Designing a minibinder for a bacterial Fido domain protein

The target is a bacterial protein containing a Fido domain, and the sequence used here may be just one domain of it.

Target sequence: MIQFPTLEEALELHQNLIQHFGGTKGIRDPGLLESALFRPQTGYYKDLAQMAAALMESLLLNHPFVDGNKRTAFFLTDIFLRMNGWKIKIEPQVGYHFIKKNLTGAEVRLPQIDKWIRKHLRRLRSETVS

The site is mostly helical. Target residues Leu13, Leu17, Phe21, Phe74, Phe75, Ile79 and Met83 form a nonpolar surface, bordered by Glu9, Glu12, His20, Arg71 and Arg82. The binder has 77 residues and meets the site with three helices and the loop between the second and third.

Starting binder: MTKEERKEYLEGQIKSFTELYNMAENGEFDDMKPVLASPDDGFKKADPETFKEFFKNFKAFFQRRIDFYKKELEKLQ

Backbone model:
Amino acid sequence: MIQFPTLEEALELHQNLIQHFGGTKGIRDPGLLESALFRPQTGYYKDLAQMAAALMESLLLNHPFVDGNKRTAFFLTDIFLRMNGWKIKIEPQVGYHFIKKNLTGAEVRLPQIDKWIRKHLRRLRSETVS
Amino acid sequence: MTKEERKEYLEGQIKSFTELYNMAENGEFDDMKPVLASPDDGFKKADPETFKEFFKNFKAFFQRRIDFYKKELEKLQ
């Protein structure tokens, strides 16, 4: 069974990100956040990577917070993957440049995010337990 | 779902979130530090102490999931 972040968990994550790394507090529209969190759960997406891409795209495009939407989108997506036994493994500047280059509006698209996630998707731990 | 299947599910979730808790405690989220520390867009303070405090709060997230599933497991018995 796939684990999904709750509304309360996403709000807390964002609050902690702003508190520790700066930016303006606040949620612009809780409905937009709830919609973004629900999108990967609709049954439309065939695997974990597509679900992660849908979550990231929706957070970036819905822009539910006053500030920190890019950081939250990337980090919450990585947490979603980790909750399900995977992670994004990349050189950190590569990940940030991807998000930054796609910040100029409607150019952020699920297929490009999906392709990027699959390229960088790694198992959270090597399960070589004997 | 049978009682035994639900027990296995809850035990599996407790194990999985305990592993995540330990990863946060041990700093095994280091691949996220540079994304969080980027100077653009309000990422103004990114020293090691700030990351430790952030990940310390993050452990609480996983602990609440562990506590929830433990409580659900108790209800089966």

All structures here are models, and every statement about binding is a prediction drawn from a modeled interface. Each variant is built on, and compared with, the best design so far, called the template. Mutations always refer to the binder.

The first variant combines L20Y, E28Q, F29Y and D40E, and it ranks far worse. In the template, the binder's Leu20 (first helix) lies against target Arg82 and Met83. In the second helix, Phe29 touches target Ile79 and Arg82, and Glu28 hydrogen bonds to Arg82 through the backbone. The loop's Asp40 pairs with target Lys100. The variant cannot be placed reliably on the target, so its contacts are unknown and no single mutation can be blamed.

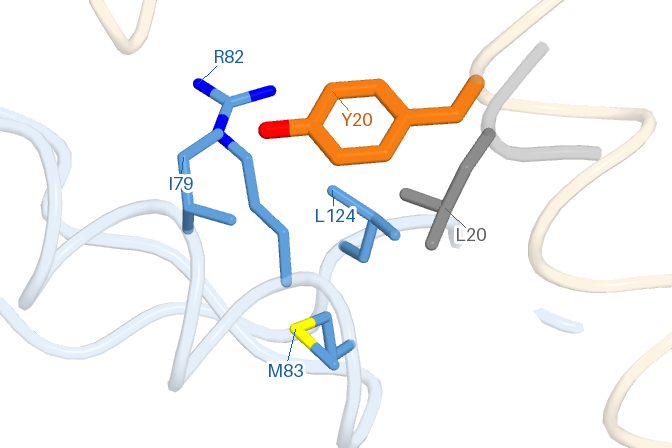
L20Y near target Ile79, Arg82, Met83 and Leu124, with the variant overlaid on the template's pose (old side chain gray, new one orange, target residues blue). Throughout, dashed lines are the polar contacts of just the one model drawn; the discussion ignores those that don't recur across predictions.

L36Y, in the second helix, is expected to leave affinity about the same. Leucine contacts target Leu17, Phe21 and Phe75, whereas tyrosine finds no lasting partner. Small gains elsewhere, such as binder Phe54 reaching target Leu13, may compensate. The template stays.

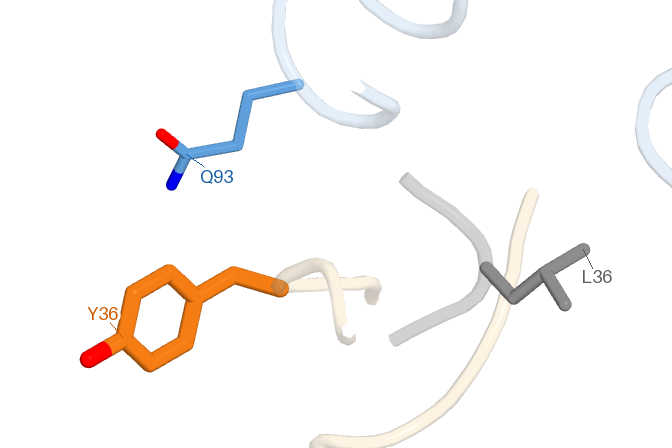
L36Y with target Gln93, the old binder overlaid on the new pose.

Together, F43W, E53K, F54L and F55D make little difference to the ranking. In the loop, Trp43 gives up phenylalanine's contact with target Arg71. In the third helix, Leu54 keeps target His20 and Phe21 but no longer reaches Asn16, Leu17 or Phe75, while Lys53 settles against His20. Asp55 loses only a glancing contact with target Phe75. The contacts do not explain why these losses cost so little.

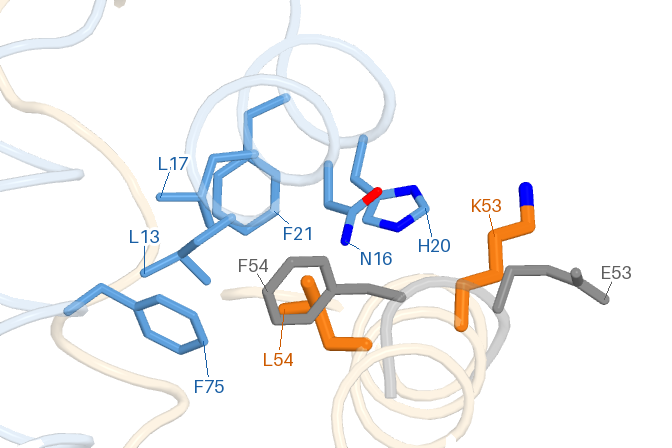
F54L and E53K beside target Leu13, Asn16, Leu17, His20, Phe21 and Phe75.

The set L20Q, F29Y, F51V and F58I is disfavored by the calculation. The binder shifts, Gln20 trades target Arg82 and Met83 for Leu124, and Tyr29 disengages. In the third helix, Val51 still touches target Phe21, but Ile58 keeps only Phe75, losing Leu13 and Ile79. Thinner nonpolar coverage is a plausible cause, though it cannot be assigned to one mutation.

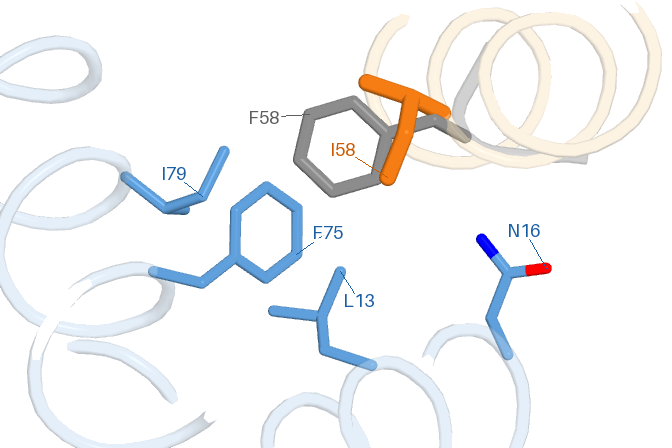
F58I among target Leu13, Asn16, Phe75 and Ile79.

With T50H, in the third helix, the ranking hardly moves. Threonine rests on target His20 and Phe21, and histidine instead hydrogen bonds to the His20 backbone. Meanwhile binder Glu28 loses its bond to target Arg82. A new hydrogen bond need not be a net gain when other contacts pay for it.

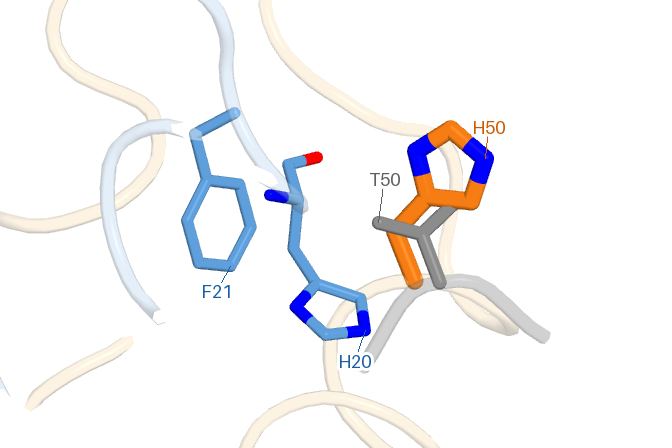
T50H next to target His20 and Phe21.

A variant carrying M23Q, F29Y, P34I and N57Q is expected to reduce affinity. In the first helix, Gln23 only grazes target Leu124, which methionine packs against. Tyr29 keeps target Arg82 but loses Ile79. Ile34, in the second helix, adds target Ile90 to its contact with Pro92, and Gln57, in the third, moves its hydrogen bond from target His20 to Asn16. The nonpolar losses may outweigh these additions. The starting design remains the template.

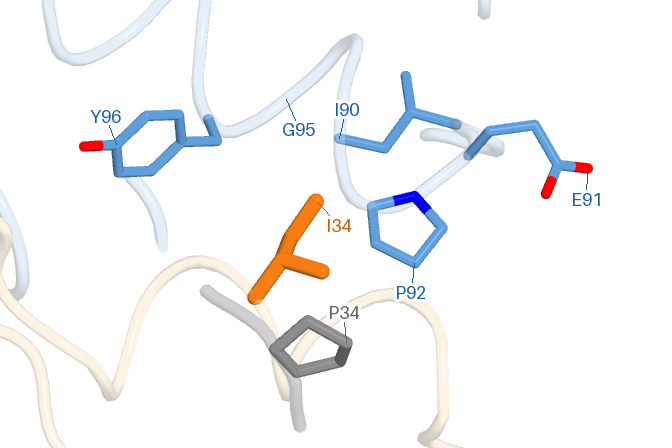
P34I near target Ile90, Glu91, Pro92, Gly95 and Tyr96.

A37G, at the end of the second helix, ranks better. Alanine has no stable contact, and glycine merely brushes target Phe21 and Arg71. The change shows in the neighbors: binder Val35 and Leu36 gain backbone hydrogen bonds to target Arg71, and Pro34 gains one to target Tyr96. Removing the methyl group may let this stretch settle closer to the target. This variant becomes the template.

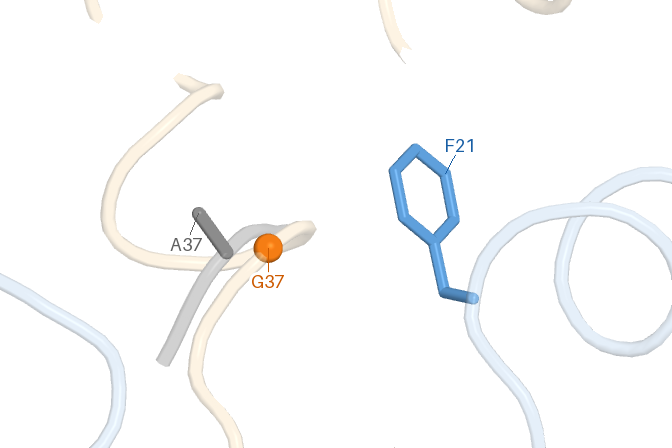
A37G beside target Phe21.

F43D, in the loop, is computed to be unfavorable. In the new template, Phe43 nestles among target Ile18, Phe21, Gly22, Gly23, Asp67, Gly68 and Arg71. Aspartate holds none of these contacts, and the backbone bonds from binder Pro34 and Val35 disappear. A carboxylate may be poorly suited to a partly nonpolar niche that already contains an aspartate.

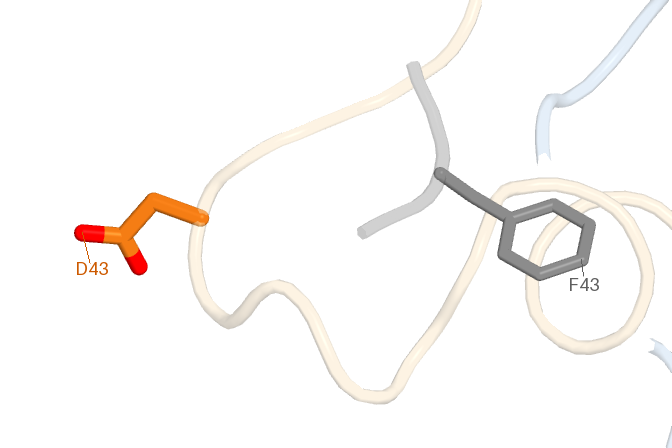
F43D, with the old binder overlaid on the new pose and no target residue near enough to draw.

F43G, at the same position, ranks about level with the template. Glycine barely reaches target Phe21 and Arg71, and the same backbone bonds are lost, although binder Gln13 regains packing with target Gln3. Since the ring can go at little predicted cost, the aspartate result probably reflects the added charge more than the missing ring. The template keeps Phe43.

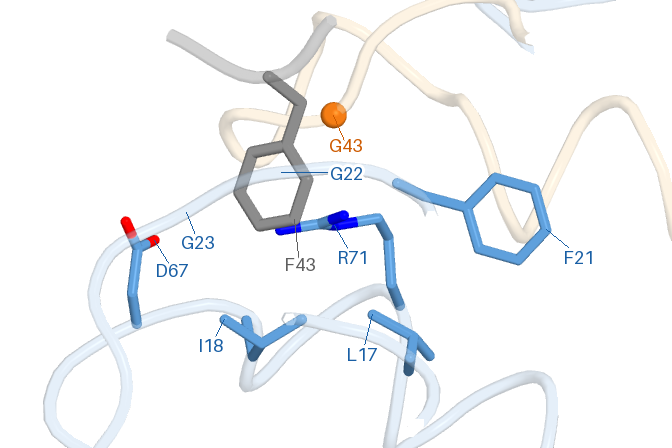
F43G with target Leu17, Ile18, Phe21, Gly22, Gly23, Asp67 and Arg71.

The combination Q13M, L36A, G37P and N57D is computed to be roughly neutral. The binder shifts, and neither Ala36 nor Pro37 holds the target, so leucine's packing and its backbone bond to target Arg71 are gone. In the first helix, Met13 exchanges a hydrogen bond to target Gln3 for packing on Gln3 and Met83. Asp57 preserves the bond to target His20. Gains along the first helix may offset losses along the second, and nothing is carried forward.

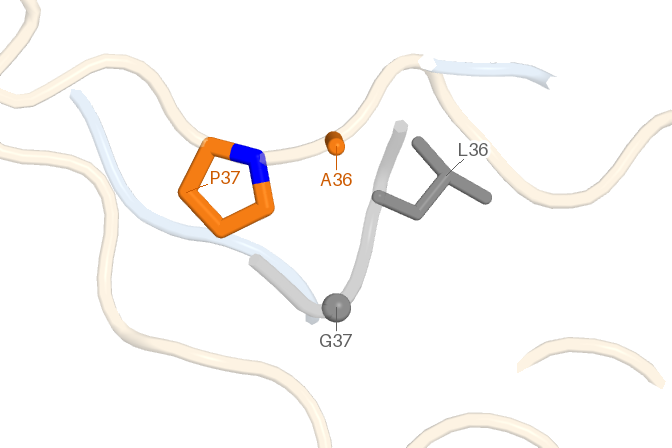
L36A and G37P, with the old binder overlaid on the new pose and no target residue within drawing range.

F17H, in the first helix, is favored by the calculation. Phenylalanine lies against target Met83, whereas histidine contacts target Glu9 and hydrogen bonds to it, a natural pairing for an imidazole and a carboxylate. Nearby, binder Ser16 now touches target Met83 and Leu20 reaches Ile79, so the benefit may come partly from the helix reseating. His17 enters the template.

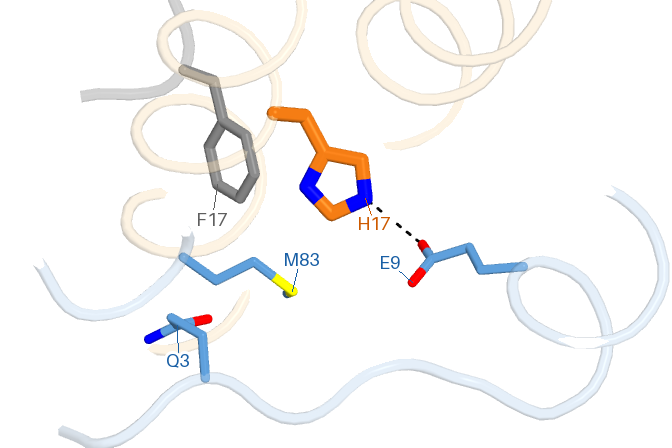
F17H with target Gln3, Glu9 and Met83.

Next come H17F, E28D, A46G and N57D, which together are expected to enhance affinity. The restored Phe17 touches both target Glu9 and Met83, so the histidine's hydrogen bond is evidently not essential. Asp28 retains the backbone bond to target Arg82, and the loop's Gly46 loosens alanine's contact with target Phe21. Asp57 hydrogen bonds to target His20, where the template's asparagine bonds to Asn16. Binder Ser16 also gains a bond to the target's Met83 backbone. Aspartate is a good acceptor for histidine, but no mutation here can be credited alone. The whole set passes into the template.

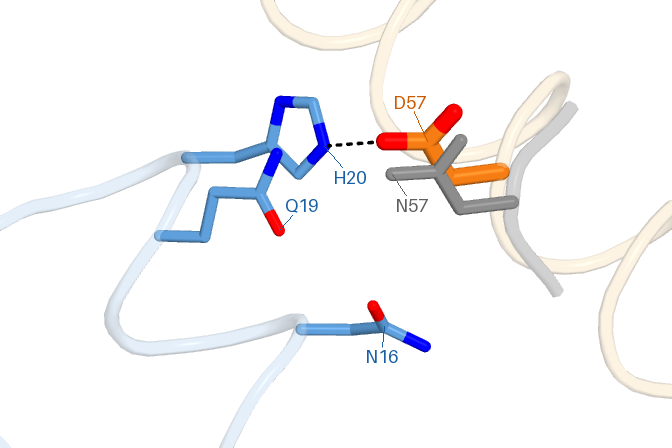
N57D beside target Asn16, Gln19 and His20.

D40P, in the loop, ranks worse. Aspartate forms a salt bridge with target Lys100 and a backbone hydrogen bond to Arg71, while proline only leans on Tyr96. Proline has no charge or amide hydrogen and it restricts the backbone, any of which could matter here.

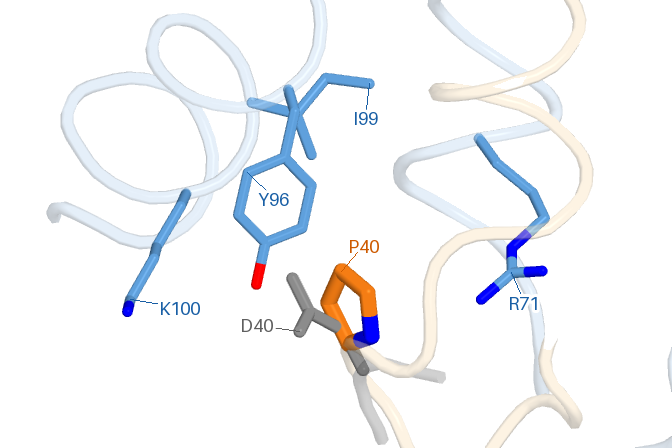
D40P among target Arg71, Tyr96, Ile99 and Lys100.

F58Y is expected to reduce affinity sharply. The template's Phe58 sits against target Leu13, Asn16 and Phe75. Tyrosine keeps Phe75 and reaches Ile79 but loses the other two, and binder Ser16 lets go of target Met83. The added hydroxyl gains no hydrogen bond with the target, suggesting a snug, largely nonpolar site where it is costly to bury.

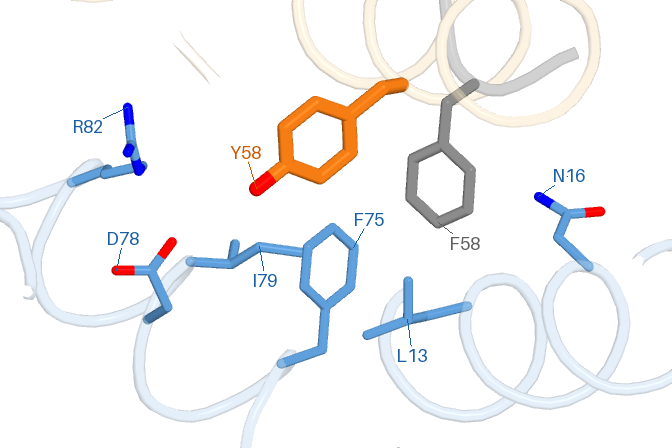
F58Y with target Leu13, Asn16, Phe75, Asp78, Ile79 and Arg82.

The calculation strongly disfavors the combination of L20Y, F29W, F61Y and Y69V. Tyr20 hydrogen bonds to target Asp78 and touches Phe75 and Arg82, but leaves Ile79. Trp29 loses all of phenylalanine's contacts with target Phe75, Ile79 and Arg82. In the third helix, Tyr61 gains a hydrogen bond to target Glu9 while losing Glu12, and Val69 gives up tyrosine's bond to Glu9. The binder shifts, perhaps because the larger rings at 20 and 29 crowd each other.

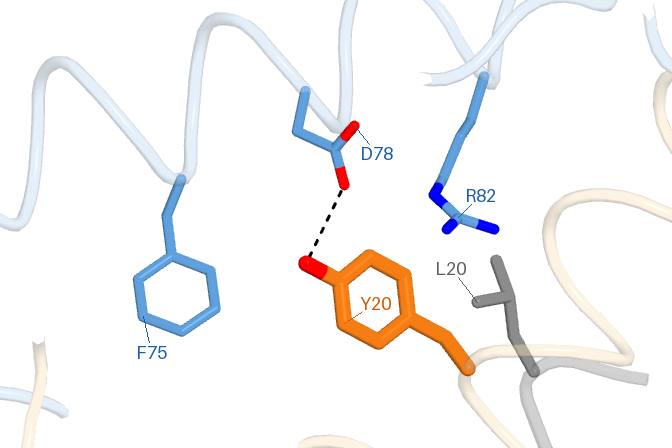
L20Y near target Phe75, Asp78 and Arg82, the old binder overlaid on the new pose.

E8D, early in the first helix, has no clear effect on predicted affinity. The shorter side chain no longer reaches target Met1, a contact at the chain's tip that appears to count for little.

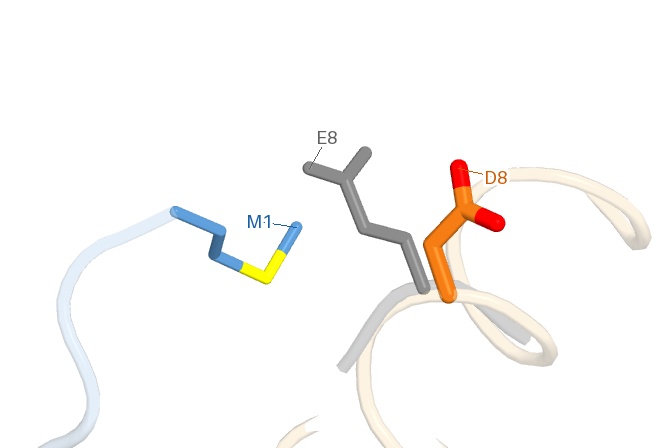
E8D beside target Met1.

S16A also ranks about the same. Alanine still touches target Met83 but cannot make serine's hydrogen bond to its backbone, and binder Asp40 loses its salt bridge to target Lys100. Neither interaction seems indispensable.

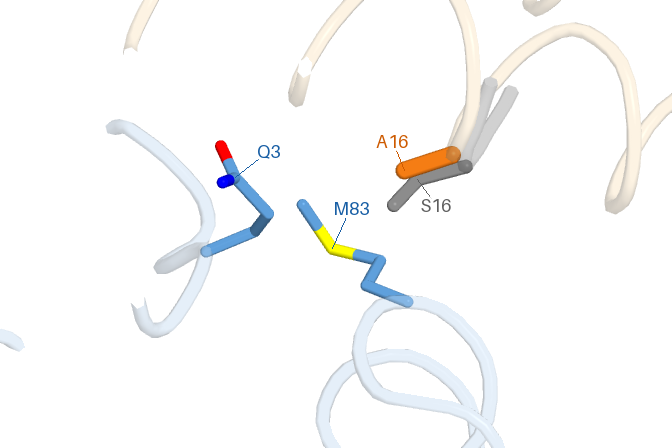
S16A with target Gln3 and Met83.

For E53D, the calculation shows essentially no change. Both acids only skim target His20, consistent with a position on the rim of the interface. The template is unchanged.

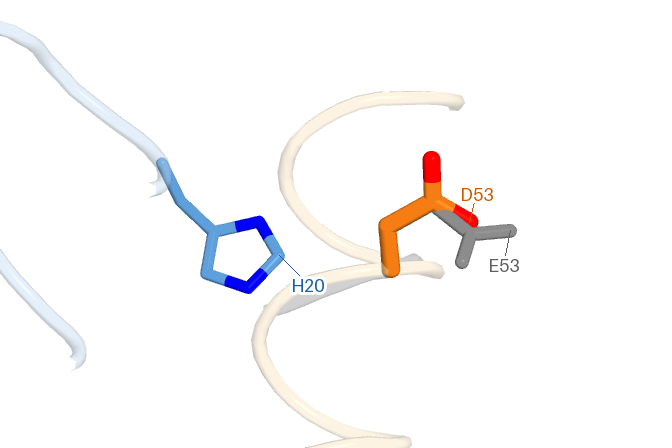
E53D near target His20.

L20Q is computed to be highly unfavorable. Leucine packs against target Ile79 and Arg82, while glutamine keeps only Arg82, and binder Phe29 loses target Phe75. A polar amide is probably a poor cover for this nonpolar patch. Made alone, the mutation shows that position 20 matters, and it may account for some of the loss in the earlier combination containing L20Q.

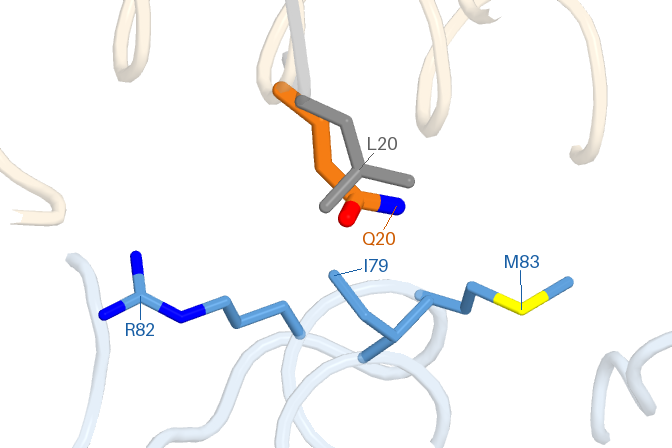
L20Q with target Ile79, Arg82 and Met83.

The best design overall is the current template, which differs from the start by E28D, A37G, A46G and N57D. It ranks far better than the starting binder, and its interface is modeled with confidence.

Final binder: MTKEERKEYLEGQIKSFTELYNMAENGDFDDMKPVLGSPDDGFKKGDPETFKEFFKDFKAFFQRRIDFYKKELEKLQ

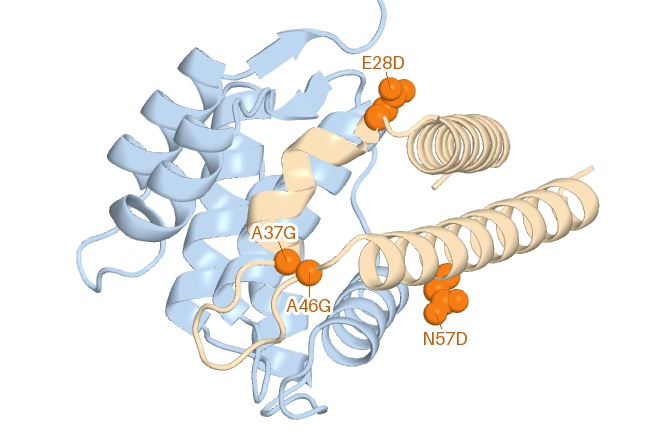
The final complex, with the target pale blue, the binder pale orange and side chains that differ from the start as orange spheres.

The predictions favor a binder that covers target Leu13, Phe75 and Ile79 with well-fitted nonpolar side chains. Leucine at binder position 20 and phenylalanine at 58 have the clearest support, since a polar substitution at either is heavily penalized. Phenylalanine at 29 also looks worth keeping: every variant with tyrosine or tryptophan there ranks worse, though always alongside other mutations. Binder Met32, Leu36 and Phe54 extend the nonpolar contact, but changes at 36 and 54 are tolerated in the variants tried.

Around that core, the calculation favors glycine over alanine at 37, with the nearby backbone bonding to target Arg71, and aspartate over proline at 40. The best design also pairs Asp57 with target His20, Arg64 with target Glu12, and Arg65 and Tyr69 with target Glu9, though these pairings are not tested singly. Positions 8, 16, 50 and 53 accept the substitutions tried. The changes the predictions argue against are a polar group at 20 or 58, a larger ring at 29, proline at 40 and a negative charge at 43.